A proline on a beta strand, flanked by a phenylalanine and two isoleucines, lay in the middle of the site on the target, a single-stranded DNA-binding protein from Clostridiaceae. The starting design was a 68-residue minibinder with three helices. All structures and binding effects described here were computed, and none was measured experimentally.

Target sequence: MNKVTLIGRLTKDADLVDLNDPERKGVTFTLAVDKRHKNINGEREADFIPIIHFTNHYDSLIKYLLKGRLIAISGRISVYSKDQQDGTRKYYTSVVADEIKFLESRKETAI

Starting binder sequence: GEEEEEEEAEEALREYTKEQQRENIQNNAYAAIAALKEEGASPEEIEEVAKQFKKIMEKAFEEEEEES

Co-folded model of the target and the binder:
Amino acid sequence: MNKVTLIGRLTKDADLVDLNDPERKGVTFTLAVDKRHKNINGEREADFIPIIHFTNHYDSLIKYLLKGRLIAISGRISVYSKDQQDGTRKYYTSVVADEIKFLESRKETAI
Amino acid sequence: GEEEEEEEAEEALREYTKEQQRENIQNNAYAAIAALKEEGASPEEIEEVAKQFKKIMEKAFEEEEEES
């Protein structure tokens, strides 16, 4: 079982990945997810988690995946390994999102 | 209330470094490659994805070139 659920804010506007094939199109971004506890200085810290989402609806999503937007994602962890020339192995970890849900509207005010 | 919400967003984003951004773009590139390999994509298709992420990397750091 490989399941991830994250809530956080985009660090920057998302980027498109476009190979002129509906199954190989998507959006990529980094999600800032607050840590459970503040640091020793009382400051809030975040984990910066790389997200990629493959979808043929990338052109509608990109308009809303803007810096600072609060979203929820669900998906899986992807780990890729590559052998290096020195005999060691490097690991690259990302989250492949299956679903993205927008959690707030900038137009609505707080109660 | 509104000021506090803006402050939280700015605080979370202020810690994001260019080094972390580089690593995250690279991690996402390899996730795309892994997904394509599972679907049986050709080596040419995989190289095209790598080119797309190279452009994303260059875009992310174009500010440095303008200042130089």

Each candidate was built on and compared with the reference, the best design up to that point. Replacements always refer to the binder.

Candidate 1 combined A9W, N28W, Y30F and E48F, and predicted affinity held level. In helix 1, W9 reached target R9, K67 and G68, while F48 in helix 3 spread over target D18, L19 and N20. In helix 2, W28 gave up side-chain hydrogen bonds to target T28 and S94, and F30 lost one to target K82. The added packing may have offset these losses.

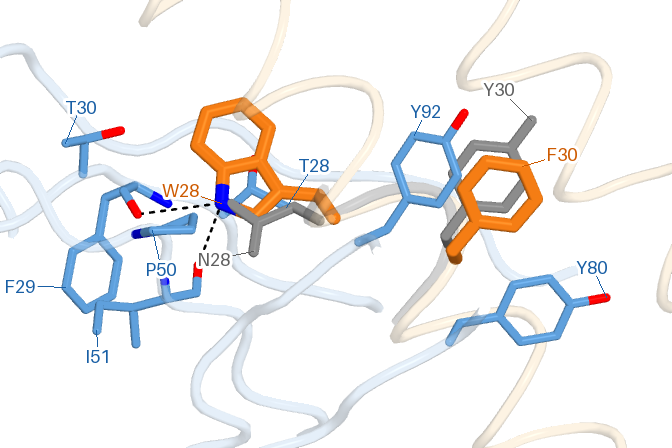
N28W and Y30F near target T28, P50, Y80 and Y92, with old side chains gray, new ones orange and target residues blue. Each close-up shows one of several predicted models, with close polar atoms joined by dashes; the text counts only contacts that most of the models share.

Candidate 2, Y16L with Y30R, was disfavored by the calculation. In the loop after helix 1, Y16 had lain against target T11, T30 and F48 and hydrogen-bonded to T30; leucine kept only F48. R30 brought a positive charge near target K82. Either change could have been responsible.

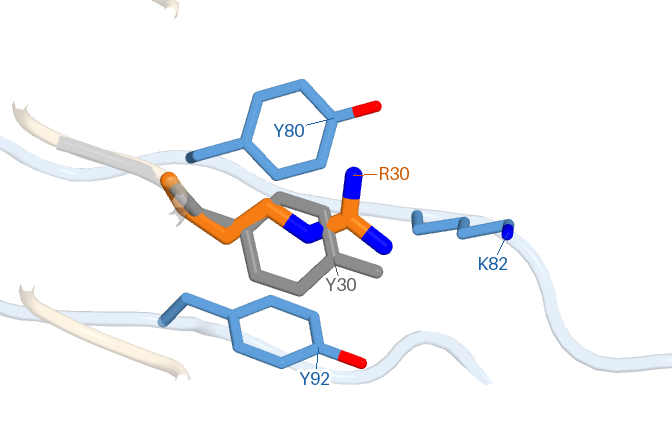
Y30R with target Y80, K82 and Y92.

With E15R and N24D, candidate 3 rose in predicted affinity and became the reference. In helix 1, E15 had sat near the like-charged target E43, whereas arginine formed a salt bridge with it and hydrogen-bonded to the backbone of target R44. In helix 2, D24 kept the hydrogen bond to target T30. The charge reversal seemed the likelier source of the gain, though it was not tested alone.

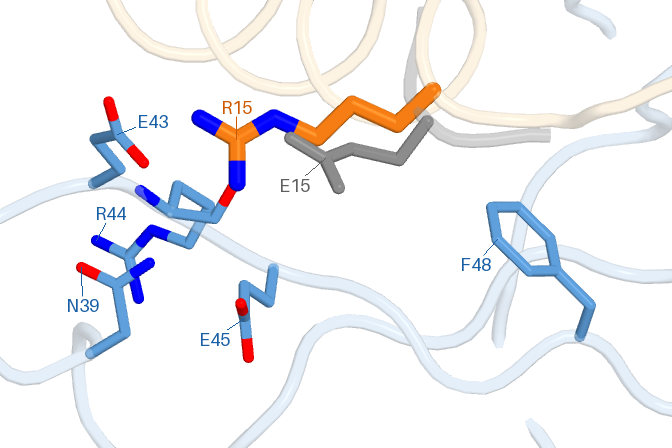
E15R with target E43, R44, E45 and F48.

Candidate 4 carried only A32M, which was predicted to be advantageous and was kept. Alanine at this helix 2 position had touched just target F54. Methionine also reached target V17, G26 and I52, suggesting that a long, flexible side chain filled unused space on a hydrophobic patch.

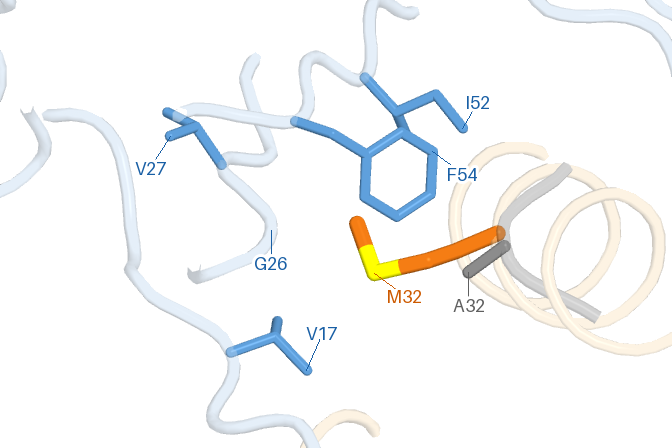
A32M among target V17, G26, I52 and F54.

Predicted affinity fell sharply for candidate 5, comprising E6R, R15H, D24E and Y30L. Histidine lost the salt bridges that R15 had been making with target E43 and E45. E24 still bonded to target T30, but binder Y16 came away from that threonine. L30 retained contact with target Y80 and Y92, and R6 in helix 1 found no lasting partner.

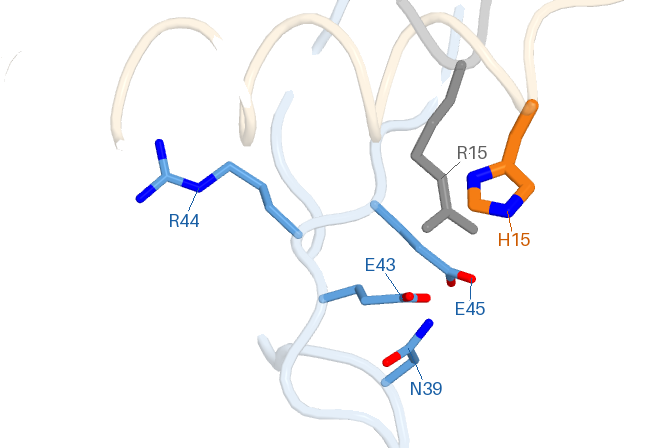
R15H beside target E43, R44 and E45.

The calculation disfavored candidate 6, with E6Y, A31L, E38Y and E39Y. In helix 2, L31 left target I52 for the strands around target Y80 and Y92, and neighboring binder N28 lost its backbone bond to target S94, possibly through crowding. Y39 forfeited a salt bridge with target R24, while Y6 and Y38 made no stable contacts.

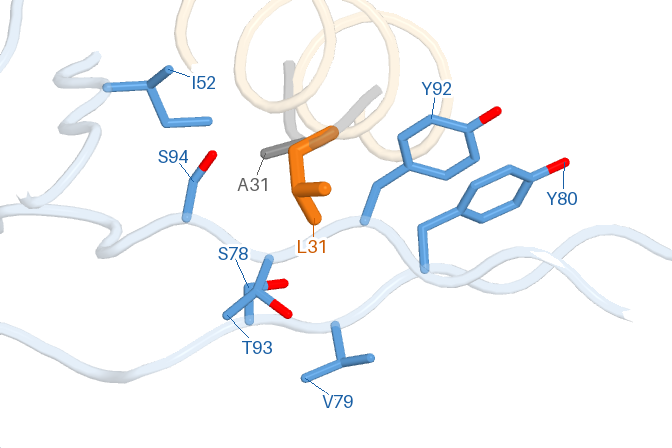
A31L with target I52, S78, Y80, Y92 and S94.

A9F, R15K and N28M were predicted to be tolerated together in candidate 7, leaving the reference in place. F9 extended from target R9 to A32 and G68, and K15 preserved the salt bridges with target E43 and E45. M28 exchanged the asparagine's side-chain hydrogen bonds for packing along target T28 to T30.

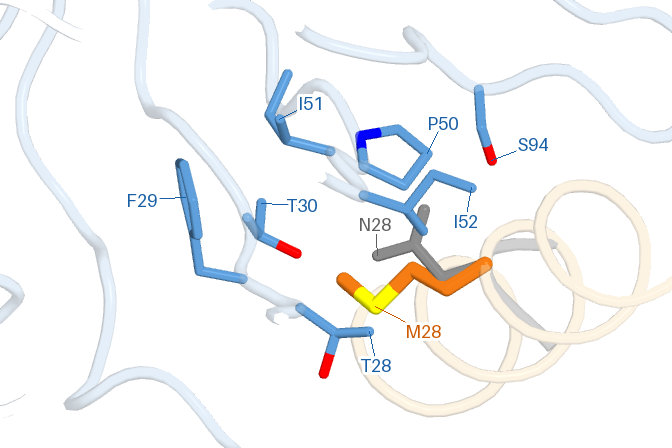
N28M with target T28, F29, T30, P50 and I52.

N28A alone, candidate 8, lowered predicted affinity. Asparagine had hydrogen-bonded to target T28 and S94 and to the backbones of target F29 and I51. Alanine kept only the main-chain bond to S94, so the loss of that polar network was the probable cost in this design.

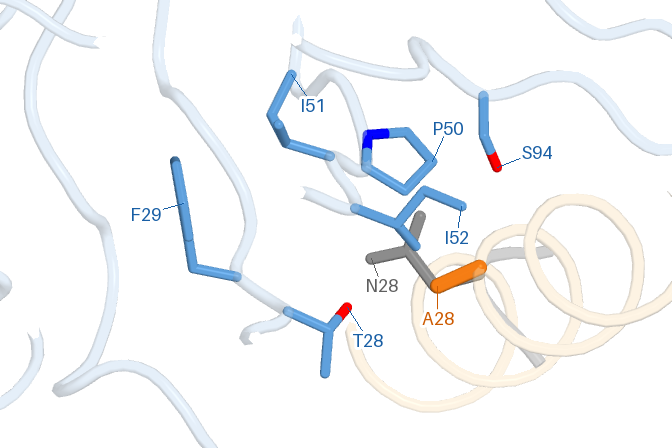
N28A with target T28, F29, I51 and S94.

Candidate 9, N28Y, was also predicted to be damaging. The ring rested on target T28, F29, P50 and I52 but reproduced none of the amide's hydrogen bonds. Bulk by itself apparently did not compensate.

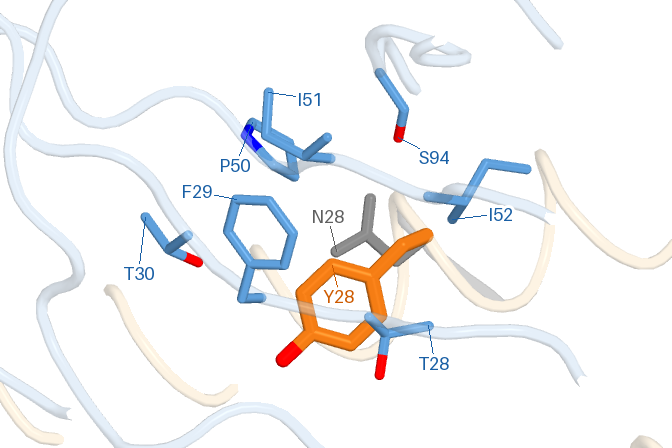
N28Y with target T28, F29, P50 and I52.

Candidate 10 paired D24E with E38V, and predicted affinity dropped steeply. D24 had bonded to target T30 and rested on target P50; glutamate only grazed target F48, and binder Y16 lost target T11 and K12. Position 38 had no regular partner before or after. As in candidate 5, the longer acid may have unsettled the region around Y16.

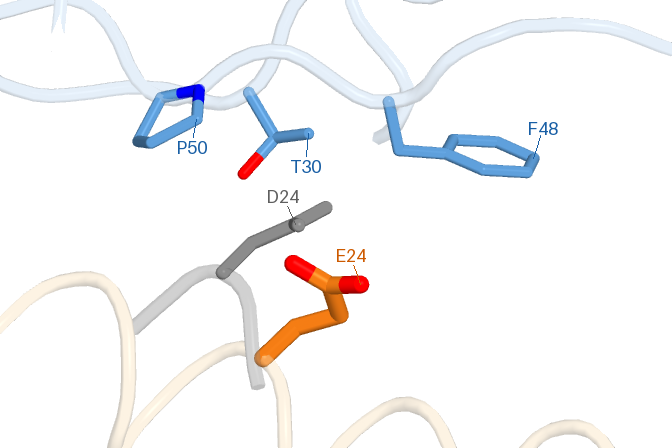
D24E near target T30, F48 and P50.

N28M, M32I and E67D made candidate 11, which the calculation strongly disfavored. No reliable binding arrangement emerged, so contacts could not explain the result. M28 had been tolerated in candidate 7, and E67 in helix 3 had made no lasting target contact. Suspicion therefore fell on the shorter, branched I32, alone or together with M28.

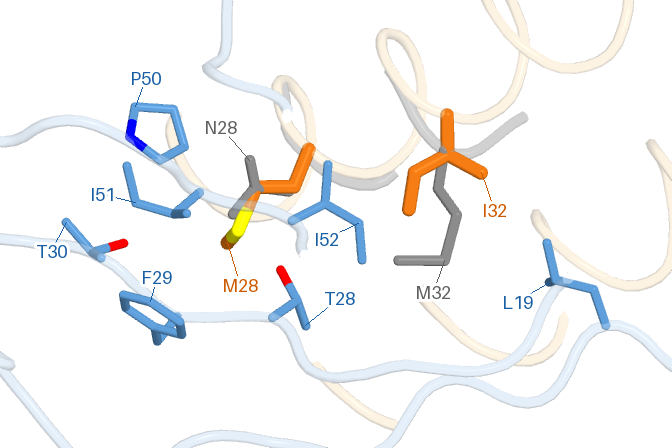
N28M and M32I with target L19, T28, P50 and I52.

Candidate 12 introduced E3Y, E4L and N27A, raised predicted affinity and became the reference. The two glutamates in the N-terminal loop had not engaged the target. Y3 now lay on target I7 and L70, while L4 met target D34 and made a backbone hydrogen bond to target R9. In helix 2, A27 lost target T93 but stayed against P50 and Y92. The wider footprint was a plausible, unisolated cause.

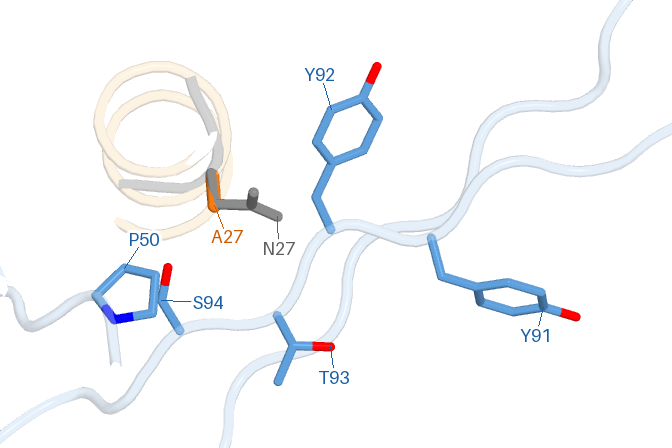
N27A with target P50, Y92, T93 and S94.

The calculation favored candidate 13, with A9F, L13N, E48N and I56M, and all were carried forward. Where alanine had only brushed target R9, F9 nestled among target R9, L10, T11, A32, K67 and G68. Nearby N13 added a hydrogen bond to the backbone of target T11. In helix 3, M56 reached target T28 as well as D15, and N48 hardly engaged. F9 had also appeared in the neutral candidate 7, so any benefit from it probably depended on its surroundings.

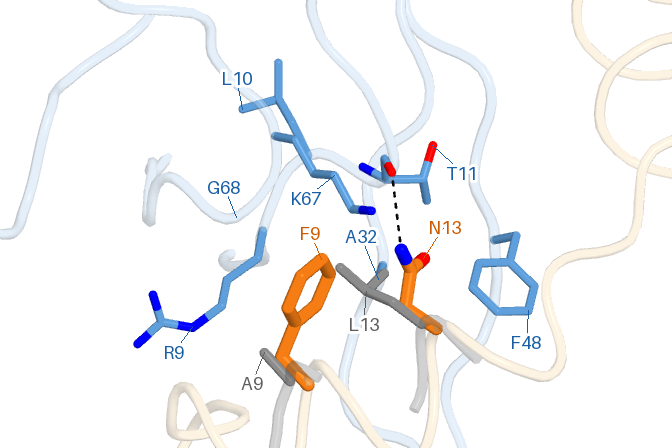
A9F and L13N with target R9, L10, T11, A32, K67 and G68.

Predicted affinity was essentially unchanged by Q26M, N28A and E67A in candidate 14, and the reference stood. In helix 2, M26 lay on target Y92 as glutamine had, and position 67 remained unengaged. A28 again shed the asparagine's network, this time without an evident penalty. Perhaps the enlarged interface relied on it less.

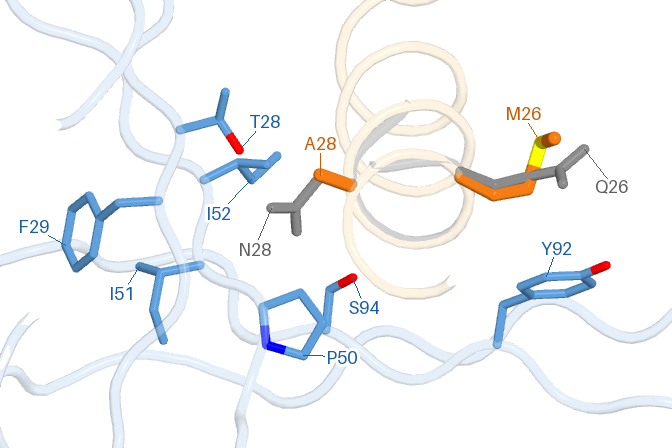
N28A and Q26M with target T28, P50, I51, Y92 and S94.

Candidate 15, N28A with A60V, was likewise predicted to be tolerated but was not adopted. A28 retained just its backbone bond to target S94, and position 60 in helix 3 made no persistent contact as either residue. With no new contact from valine, this supported the idea that N28 had become less important.

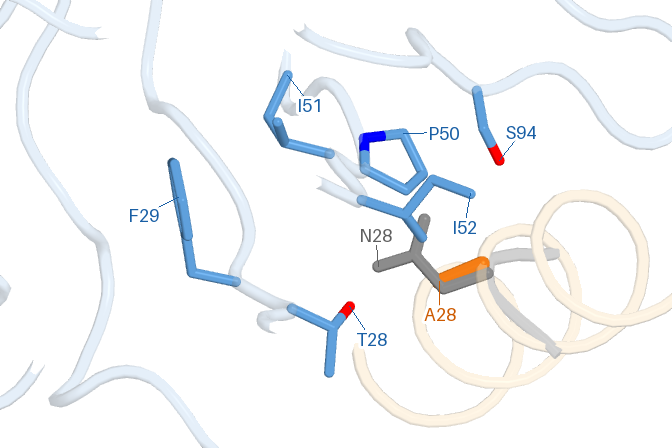
N28A with target T28, F29, I51 and S94.

F9Y, Y16V, Y30H and F53Y lowered predicted affinity in candidate 16. Y9 gained hydrogen bonds to the backbones of target L10 and G68 but lost target T11 and K67. Y53 in helix 3 added a bond to target T28, and H30 stayed on target Y80 and Y92. V16 kept only target F48, as leucine had, and binder D24 lost its bond to target T30. Weakened contact with that threonine may have outweighed the new bonds.

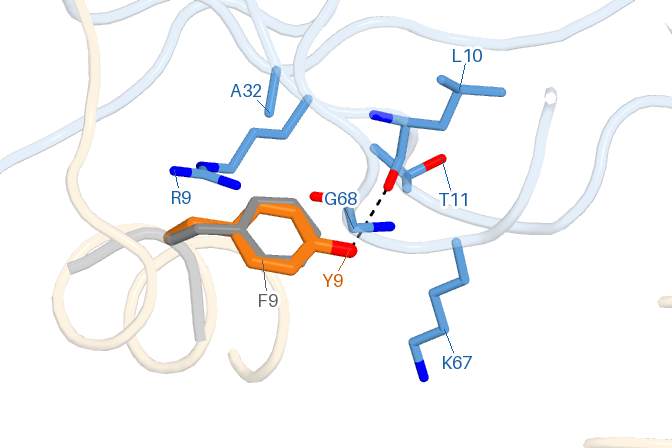
F9Y with target R9, L10, T11, K67 and G68.

Candidate 17, D24N, made no clear difference to predicted affinity and was not retained. Asparagine stayed on target P50 and hydrogen-bonded to the backbone of target F48 instead of to T30. Set beside the glutamate candidates, this suggested that length mattered more than charge here.

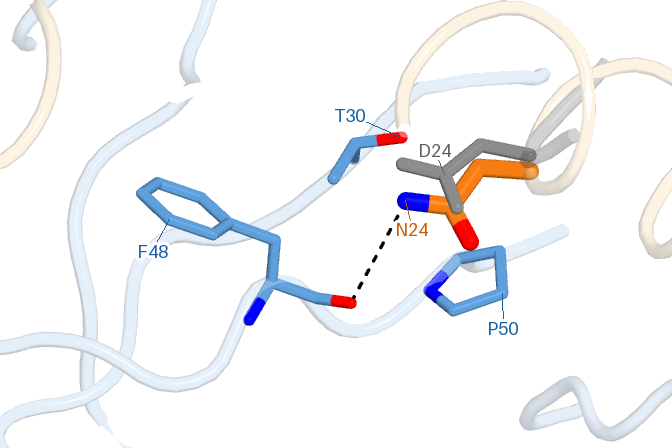
D24N with target T30, F48 and P50.

In candidate 18, E5S and A35Q were neutral in the calculation. S5 in the N-terminal loop remained at the fringe of target R9, and Q35 in helix 2 touched target F54 just as alanine had. Neither found a new partner.

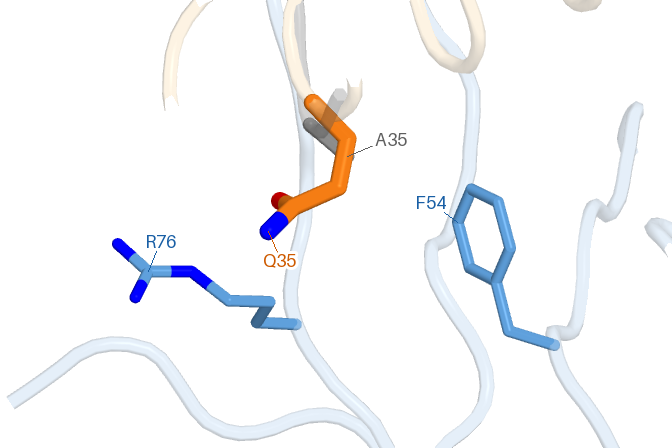
A35Q near target F54 and R76.

The best design overall was candidate 13, with a confidently modelled interface and far higher predicted affinity than the start. It carried E3Y, E4L, A9F, L13N, E15R, N24D, N27A, A32M, E48N and I56M.

Final binder sequence: GEYLEEEEFEEANRRYTKEQQREDIQANAYAMIAALKEEGASPEEIENVAKQFKKMMEKAFEEEEEES

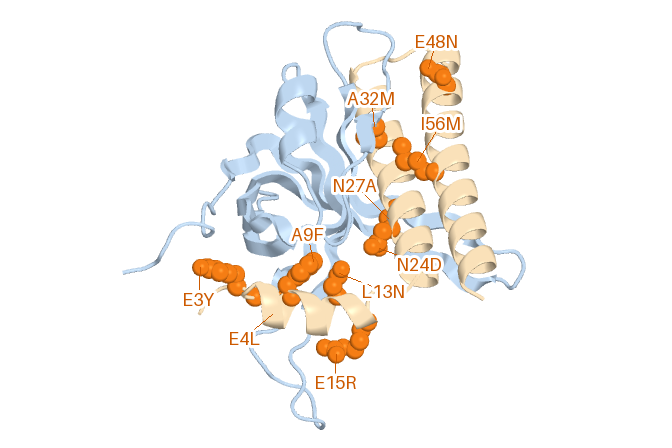
The final complex, with the target pale blue, the binder pale orange and side chains that differ from the start as orange spheres.

For this target, the predictions favored a long hydrophobic side chain at binder position 32, against target V17, I52 and F54; that was the only gain traced to a single replacement. Combined replacements supported arginine or lysine at 15 facing target E43 and E45, tyrosine at 3 on target I7 and L70, and phenylalanine at 9 beside target R9 to T11. Around target T30 and P50, the calculations favored tyrosine at 16 and a short polar residue at 24. Asparagine was the safest choice at 28, though dispensable in later designs, and tyrosine at 30 was never improved upon against target Y80 and Y92.

The changes to avoid, mostly inferred from combinations, were glutamate at 24, aliphatic residues at 16, loss of positive charge at 15, a positive charge near target K82, extra bulk at 31 and isoleucine at 32.